Interviewer: The target is a VOC family protein from a Gammaproteobacteria bacterium.

Target sequence: MIKLEHANISATDAEAMTRFITSAFPDFHVRGEGLDSYGRPWRHVGNDEFYIAIQTVPTKLERKPYGNDTGLNHLGWEVDDVTTLEARMRAAGYEPNLKANEHPARQRVYFYDPDGNDWEFVEYTTSDVHERNDYSDAHK

Starting nanobody, numbered sequentially along the chain: QVQLQESGGGLVQPGGSLRLSCAASGTTSISYLAGWYRQAPGKERELVASIFSDDYTNYAESVEGRFTISRDNVKNTLYLQMNSLKPEDTAMYYCRDFVRGSWGQGTQVTVSS

Predicted structure:
Amino acid sequence: MIKLEHANISATDAEAMTRFITSAFPDFHVRGEGLDSYGRPWRHVGNDEFYIAIQTVPTKLERKPYGNDTGLNHLGWEVDDVTTLEARMRAAGYEPNLKANEHPARQRVYFYDPDGNDWEFVEYTTSDVHERNDYSDAHK
Amino acid sequence: QVQLQESGGGLVQPGGSLRLSCAASGTTSISYLAGWYRQAPGKERELVASIFSDDYTNYAESVEGRFTISRDNVKNTLYLQMNSLKPEDTAMYYCRDFVRGSWGQGTQVTVSS
Repeated sequence: MIKLEHANISATDAEAMTRFITSAFPDFHVRGEGLDSYGRPWRHVGNDEFYIAIQTVPTKLERKPYGNDTGLNHLGWEVDDVTTLEARMRAAGYEPNLKANEHPARQRVYFYDPDGNDWEFVEYTTSDVHERNDYSDAHK
Repeated sequence: QVQLQESGGGLVQPGGSLRLSCAASGTTSISYLAGWYRQAPGKERELVASIFSDDYTNYAESVEGRFTISRDNVKNTLYLQMNSLKPEDTAMYYCRDFVRGSWGQGTQVTVSS
């Protein structure tokens, strides 16, 4: 069986990024931290199943998601209750961006993290794969 | 489970001050993200302030500079210091644990001459 075991990101402020991640995923916590072989700080924030590895770097790259440069635009995260997640993220001081189109089988919200990376959170209202994967024009 | 209980509301004149407290009971501490909402008559509940366990804070624009949120992790208590109170601050104030989703019962703050 293949599962996504972790994602690795660079961040300029590990505390700010940890606050973002734990606000989005309330069962996540710092699993470990230390210095790599080059003396750079690292931190793993996750639960028993999955984690996000943070490497602390001094400089933020000037790249906008969805522009003309190659790179990751976002990861999509399936969550049980996107409305509760949105309320918690707003209480933590984050504002959603306004990218979601209406879809009958899902609700979505997007947040930029402290370094400007985009995160998508999605709740599906059905387990039917044909409804979840409906790409007709009425469901864009 | 955590139960939250607010106190410290009351009647105060414009320009006055109040300090709200929110005590947690039960076997667990207030989670790492908690804060205060308020609801004025006929209006929707709005976030006033929030605080992380490392004391990182966020404030609504309408209260920034006048209200101060704090927490005491040893006493398991959340505070809201409200200064320079205005009639517009009249509301029922609720504390909330944003990780567990718990609410308090609320405490009334009334600002009038």

Designer: None of these binders has been made or tested, so every structure and outcome here is a prediction.

Interviewer: Is binding lost with Y32Q in the binder?

Designer: No, a gain is predicted. In CDR1, Y32 rests against the target's T22 and hydrogen-bonds to its backbone. Glutamine bonds instead to the backbone of P26, in a target loop. The binder's V99 now meets P26 too, while its N58 loses touch with the target's G93. The slimmer, flexible side chain may let the binder settle against that loop. This becomes the running best.

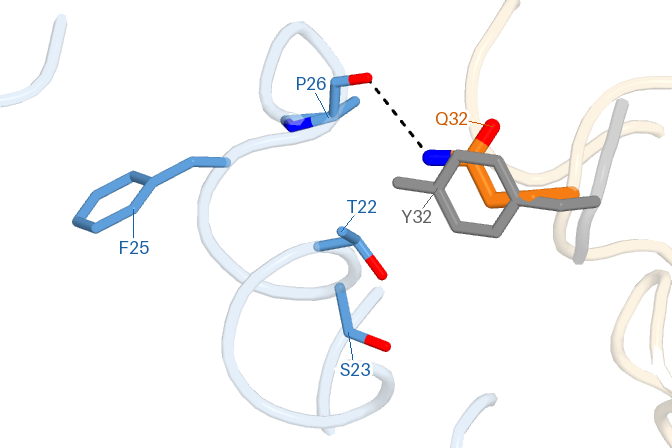
Y32Q near the target's T22, S23, F25 and P26, with the old side chain gray, the new one orange and target residues blue. Throughout, dashed lines are the polar contacts of just the one model drawn; the text follows the consensus of the predictions, so the two can differ.

Interviewer: Does T57A cost us anything in binding to the target?

Designer: No, it gains binding in the model. Neither threonine nor alanine at this CDR2 position keeps a steady contact with the target, so the contacts don't explain it. T57A joins Y32Q in the running best.

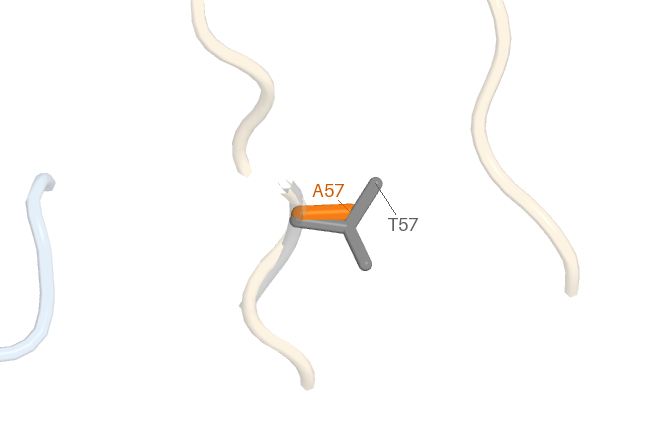
T57A, with no target residue close enough to be drawn.

Interviewer: If Y56P went into the binder, would the complex be more or less stable?

Designer: Far less stable, by prediction. Y56 in CDR2 lies against R19 on a target helix, and aromatic rings make good partners for arginine's flat, charged end. With proline, no reliable binding arrangement emerges. It removes the aromatic face and constrains the backbone, and either could be responsible. Y56 stays.

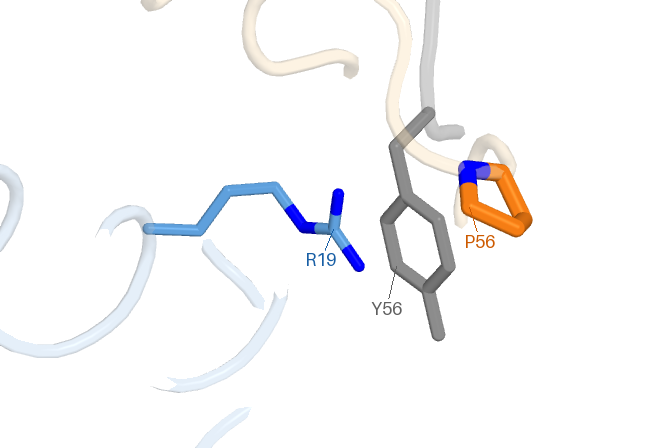
Y56P beside the target's R19.

Interviewer: Tell me plainly whether D54N+Y56T helps or harms binding.

Designer: It harms predicted binding severely. In CDR2, D54 forms a salt bridge with the target's R19, though it also sits near the negative E15. Asparagine drops the charge, threonine drops the ring that lies against R19, and the binder can no longer be placed with confidence. Two partners of one arginine change together, so I can't divide the blame.

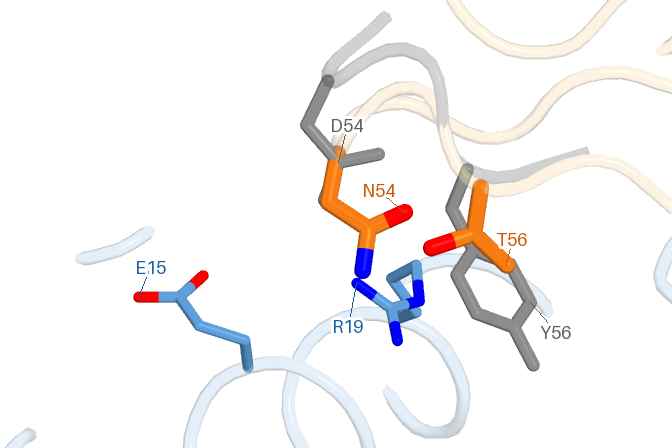
D54N+Y56T with the target's E15 and R19.

Interviewer: Can L33R+D54E be regarded as beneficial for engaging the target?

Designer: No, it is modelled as highly detrimental. L33 in CDR1 sits against the target's A92, a small nonpolar spot that seems a poor home for a long, charged arginine. Glutamate keeps the charge D54 offers R19 but carries it one carbon farther out. The pair gives no dependable complex, and either mutation could be the cause.

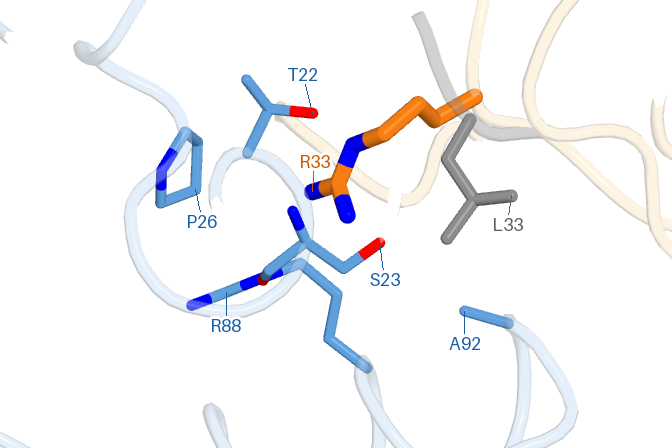
The L33R mutation near the target's T22, S23, P26, R88 and A92.

Interviewer: Would you expect F52W to help this binder engage the target?

Designer: No, it should hinder engagement greatly. F52 in CDR2 touches both R19 and A92, bridging two helical stretches of the target. Tryptophan is also aromatic, yet it leaves the docking uncertain. I infer that the space suits a single ring and has little room for a double one.

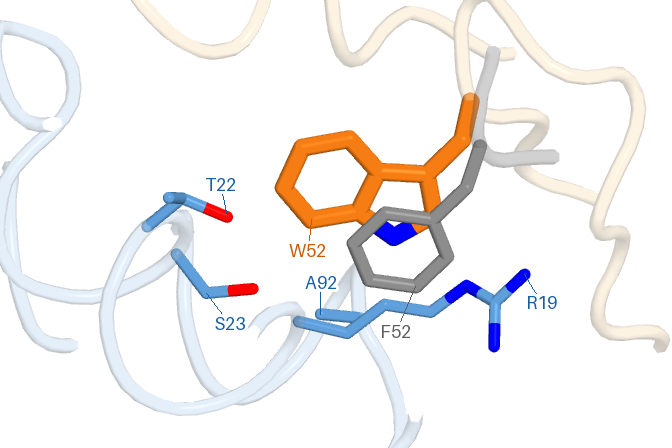
F52W among the target's R19, T22, S23 and A92.

Interviewer: Is binding lost with Q32Y+V99S?

Designer: Yes, predicted binding declines sharply. The restored tyrosine trades the hydrogen bond at the target's P26 for one to the T22 backbone, and leans on T22, S23 and P26. The binder's F98 also reaches the target's R88. But in CDR3, V99 loses its nonpolar contact with P26, and serine finds no steady partner. Tyrosine already fares worse than glutamine at 32, and losing valine may add to that, though V99S isn't seen alone.

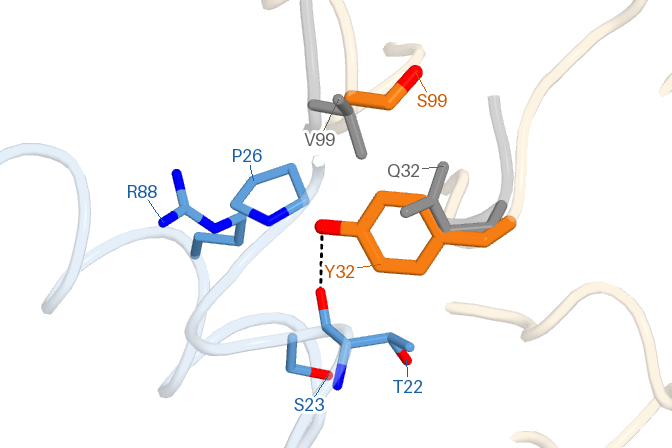
Q32Y+V99S with the target's T22, S23, P26 and R88.

Interviewer: Does F98Q cost us anything in binding?

Designer: Yes, the computed loss is large. F98 in CDR3 covers A91 on a target helix. An alanine's methyl group offers nonpolar contact and nothing for a polar amide to bond with, which may be why the glutamine variant has no convincing fit.

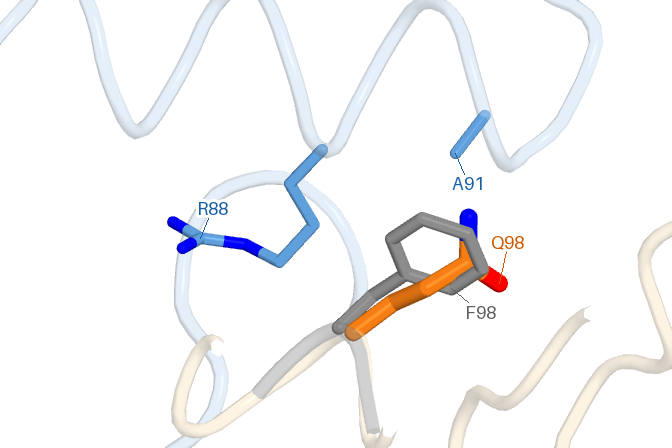
F98Q beside the target's R88 and A91.

Interviewer: With F98Y, would the complex be more or less stable?

Designer: Much less stable, the model suggests. Tyrosine keeps the ring that meets the target's A91 and adds only a hydroxyl, yet the binder's position becomes uncertain. Together with glutamine, this suggests the spot dislikes polar groups, although the extra length could matter too. The running best keeps F98.

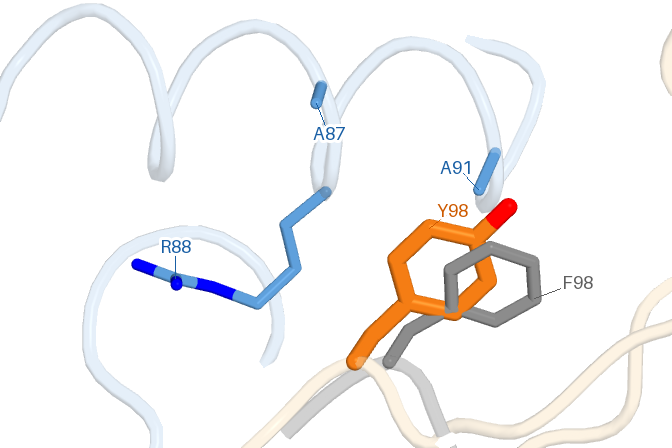
F98Y near the target's A87, R88 and A91.

Interviewer: Does S50G help or harm?

Designer: It harms, heavily, in the prediction. S50 in CDR2 hydrogen-bonds to the backbone of the target's A91. Near the end of a helix, backbone carbonyls often lack partners, and a short hydroxyl can supply one. Glycine has no side chain to do that and also loosens the binder's backbone. No trustworthy complex results.

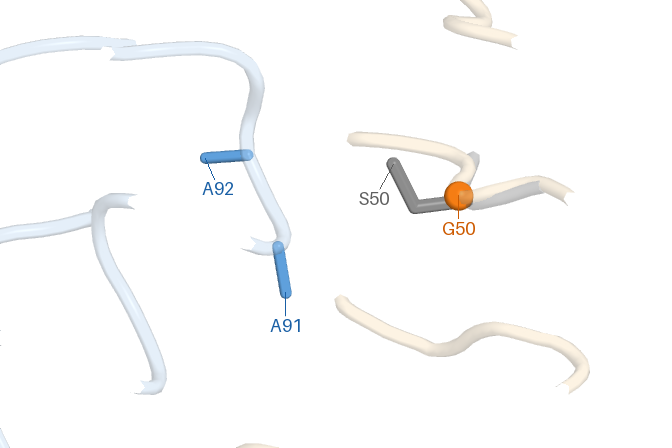
S50G beside the target's A91 and A92.

Interviewer: Can Q32V+F52D be regarded as beneficial?

Designer: No, it is predicted to be very detrimental. Valine's side chain cannot make the hydrogen bond from Q32 to the target's P26. Aspartate might seem a match for the target's R19, but it gives up the ring that spans R19 and A92 and puts another negative charge near the binder's D54. The model can't settle on an arrangement, and the two effects can't be separated.

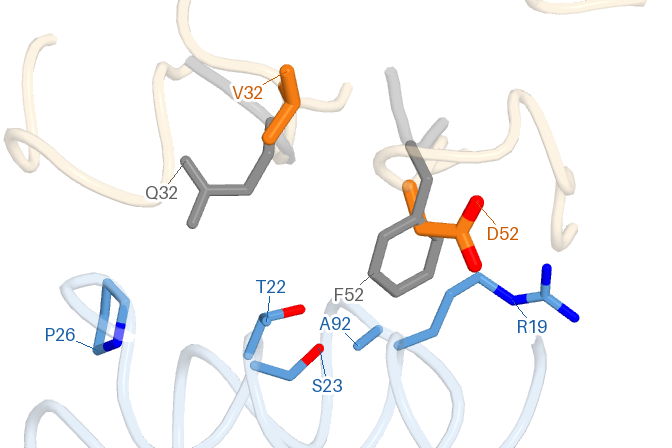
Q32V+F52D with the target's R19, T22, S23, P26 and A92.

Interviewer: Would you expect L33F+N58R to help engagement?

Designer: No, it should hinder it badly. Phenylalanine at 33 extends leucine's contact with the target's A92 to R88 and A91. The binder's F98 gains packing and a backbone hydrogen bond with R88, and its D54 is no longer close to the target's E15. In CDR2, however, N58 hydrogen-bonds to the A92 backbone, whereas arginine merely rests against A92 and G93. The lost bond or the added bulk may outweigh the gains. A broader contact surface is not automatically a better one.

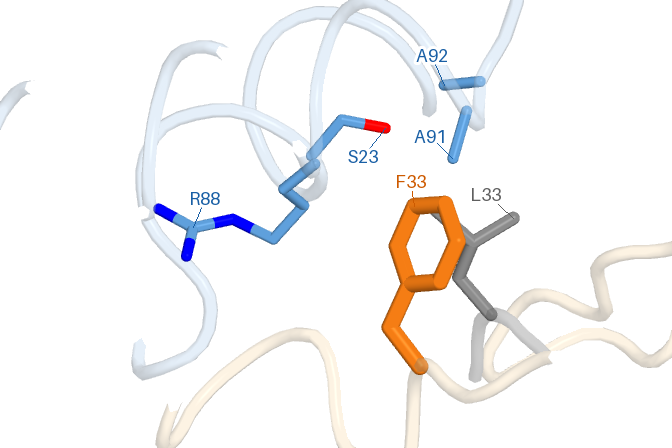
The L33F mutation near the target's S23, R88, A91 and A92.

Interviewer: Is binding lost with F98I+G101E?

Designer: No, the prediction shows a large gain. Where F98 touches the target's A91, isoleucine touches both A91 and R88, a turn apart on the same helix. A compact, branched hydrocarbon may fit well between the alanine and the arginine's nonpolar stem, consistent with the poor showing of the polar replacements. Also in CDR3, G101 has no steady contact, and glutamate only grazes the target's T84. Isoleucine has the more visible role, but neither mutation is isolated, so the credit goes to the pair. Both enter the running best.

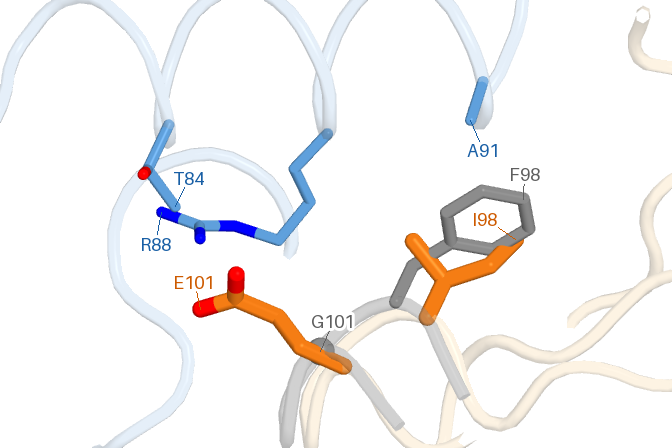
F98I+G101E with the target's T84, R88 and A91.

Interviewer: Does N58G cost us anything?

Designer: Yes, a great deal of predicted binding is lost. In the running best, N58 bonds to the backbone of the target's A92 and lies against G93 in the adjoining loop. Glycine removes the side chain, and no credible docking remains. Both replacements at 58 give up that hydrogen bond, which suggests it matters.

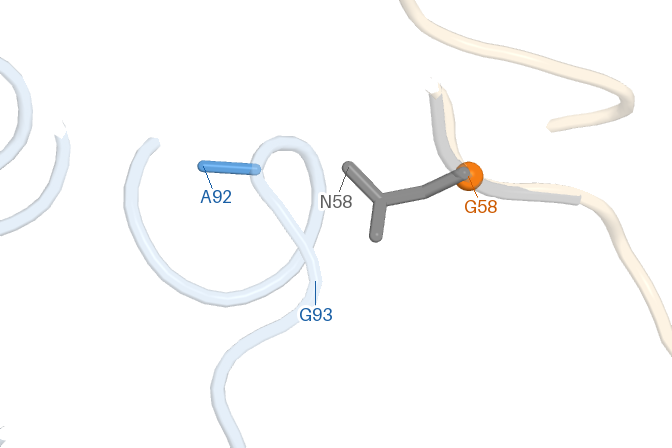
N58G beside the target's A92 and G93.

Interviewer: If S50L went in, would the complex be more or less stable?

Designer: It is expected to be far less stable. Leucine cannot replace serine's hydrogen bond to the target's A91 backbone, and the binder has no well-defined placement. Since both glycine and leucine do badly, the missing polar group is a likely common cause, perhaps with crowding added here.

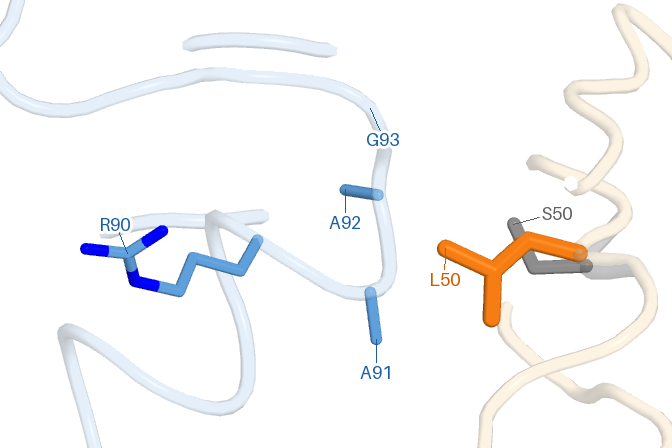
S50L near the target's R90, A91, A92 and G93.

Interviewer: Tell me plainly whether S50N helps or harms.

Designer: It harms computed binding, though the drop is less severe than with glycine or leucine. Asparagine keeps the hydrogen bond to the target's A91 backbone, which may explain the milder result. The contacts don't show why it trails serine; possibly the larger amide fits less comfortably. S50 stays.

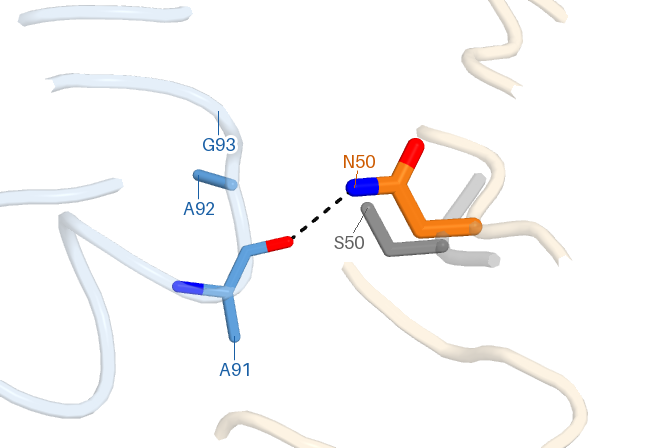
S50N with the target's A91, A92 and G93.

Interviewer: Can D54E alone be regarded as beneficial?

Designer: No, it is strongly detrimental in the model, which finds no dependable binding geometry. The charge is unchanged, so reach is the likely issue. A longer side chain may misalign the salt bridge with the target's R19 or bring the charge nearer E15. This mutation can do great damage without L33R.

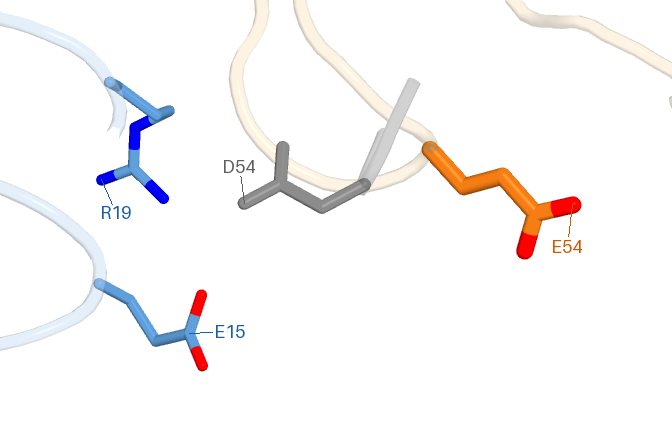
D54E beside the target's E15 and R19.

Interviewer: Would you expect D54N alone to help?

Designer: No, it should greatly hinder engagement. Asparagine is about the size of aspartate and would ease any repulsion from the target's E15, but it cannot form a salt bridge with R19, and the modelled complex becomes unreliable. Taken with glutamate, this suggests that position 54 needs both the negative charge and the short reach.

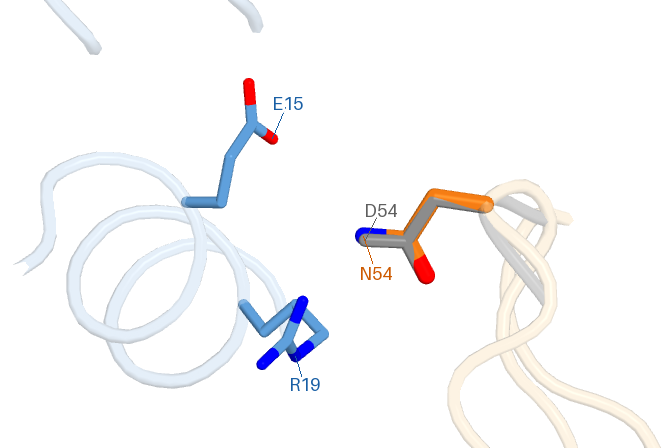
D54N beside the target's E15 and R19.

Interviewer: Which design comes out best overall?

Designer: The one carrying Y32Q+T57A+F98I+G101E. It is predicted to bind far better than the starting nanobody, with a confidently modelled interface.

Its sequence is: QVQLQESGGGLVQPGGSLRLSCAASGTTSISQLAGWYRQAPGKERELVASIFSDDYANYAESVEGRFTISRDNVKNTLYLQMNSLKPEDTAMYYCRDIVRESWGQGTQVTVSS

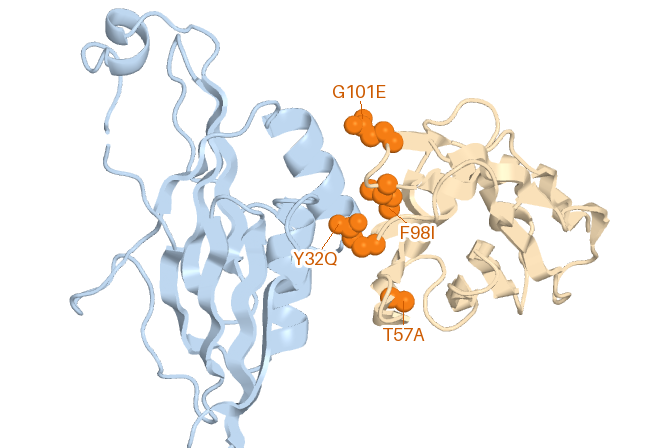
The whole final complex, with the target pale blue, the binder pale orange and the side chains that differ from the start as orange spheres.

Interviewer: What does this target want from a binder?

Designer: The predictions favor a close fit in three places. Around the target's R19, they favor a short acid at binder position 54, tyrosine at 56 and phenylalanine at 52, which also reaches the target's A92.

Along the target helix carrying R88, A91 and A92, they favor nonpolar side chains: L33, I98 and the framework's L47, which touches A91 but is never varied. Beside these, the binder's small polar S50 and N58 hydrogen-bond to the backbone of A91 and A92.

At the target's P26, they favor Q32 for a backbone hydrogen bond and V99 for nonpolar contact. The binder's A57 and E101 are worth keeping too, though contacts don't explain the first and the second is only seen together with I98.

The predictions argue against lengthening or neutralizing D54, enlarging F52, putting proline at 56 or polar groups at 98, and giving up the hydrogen bonds from 50 and 58. Even conservative swaps can fare very badly here, so size seems to matter as much as chemical type.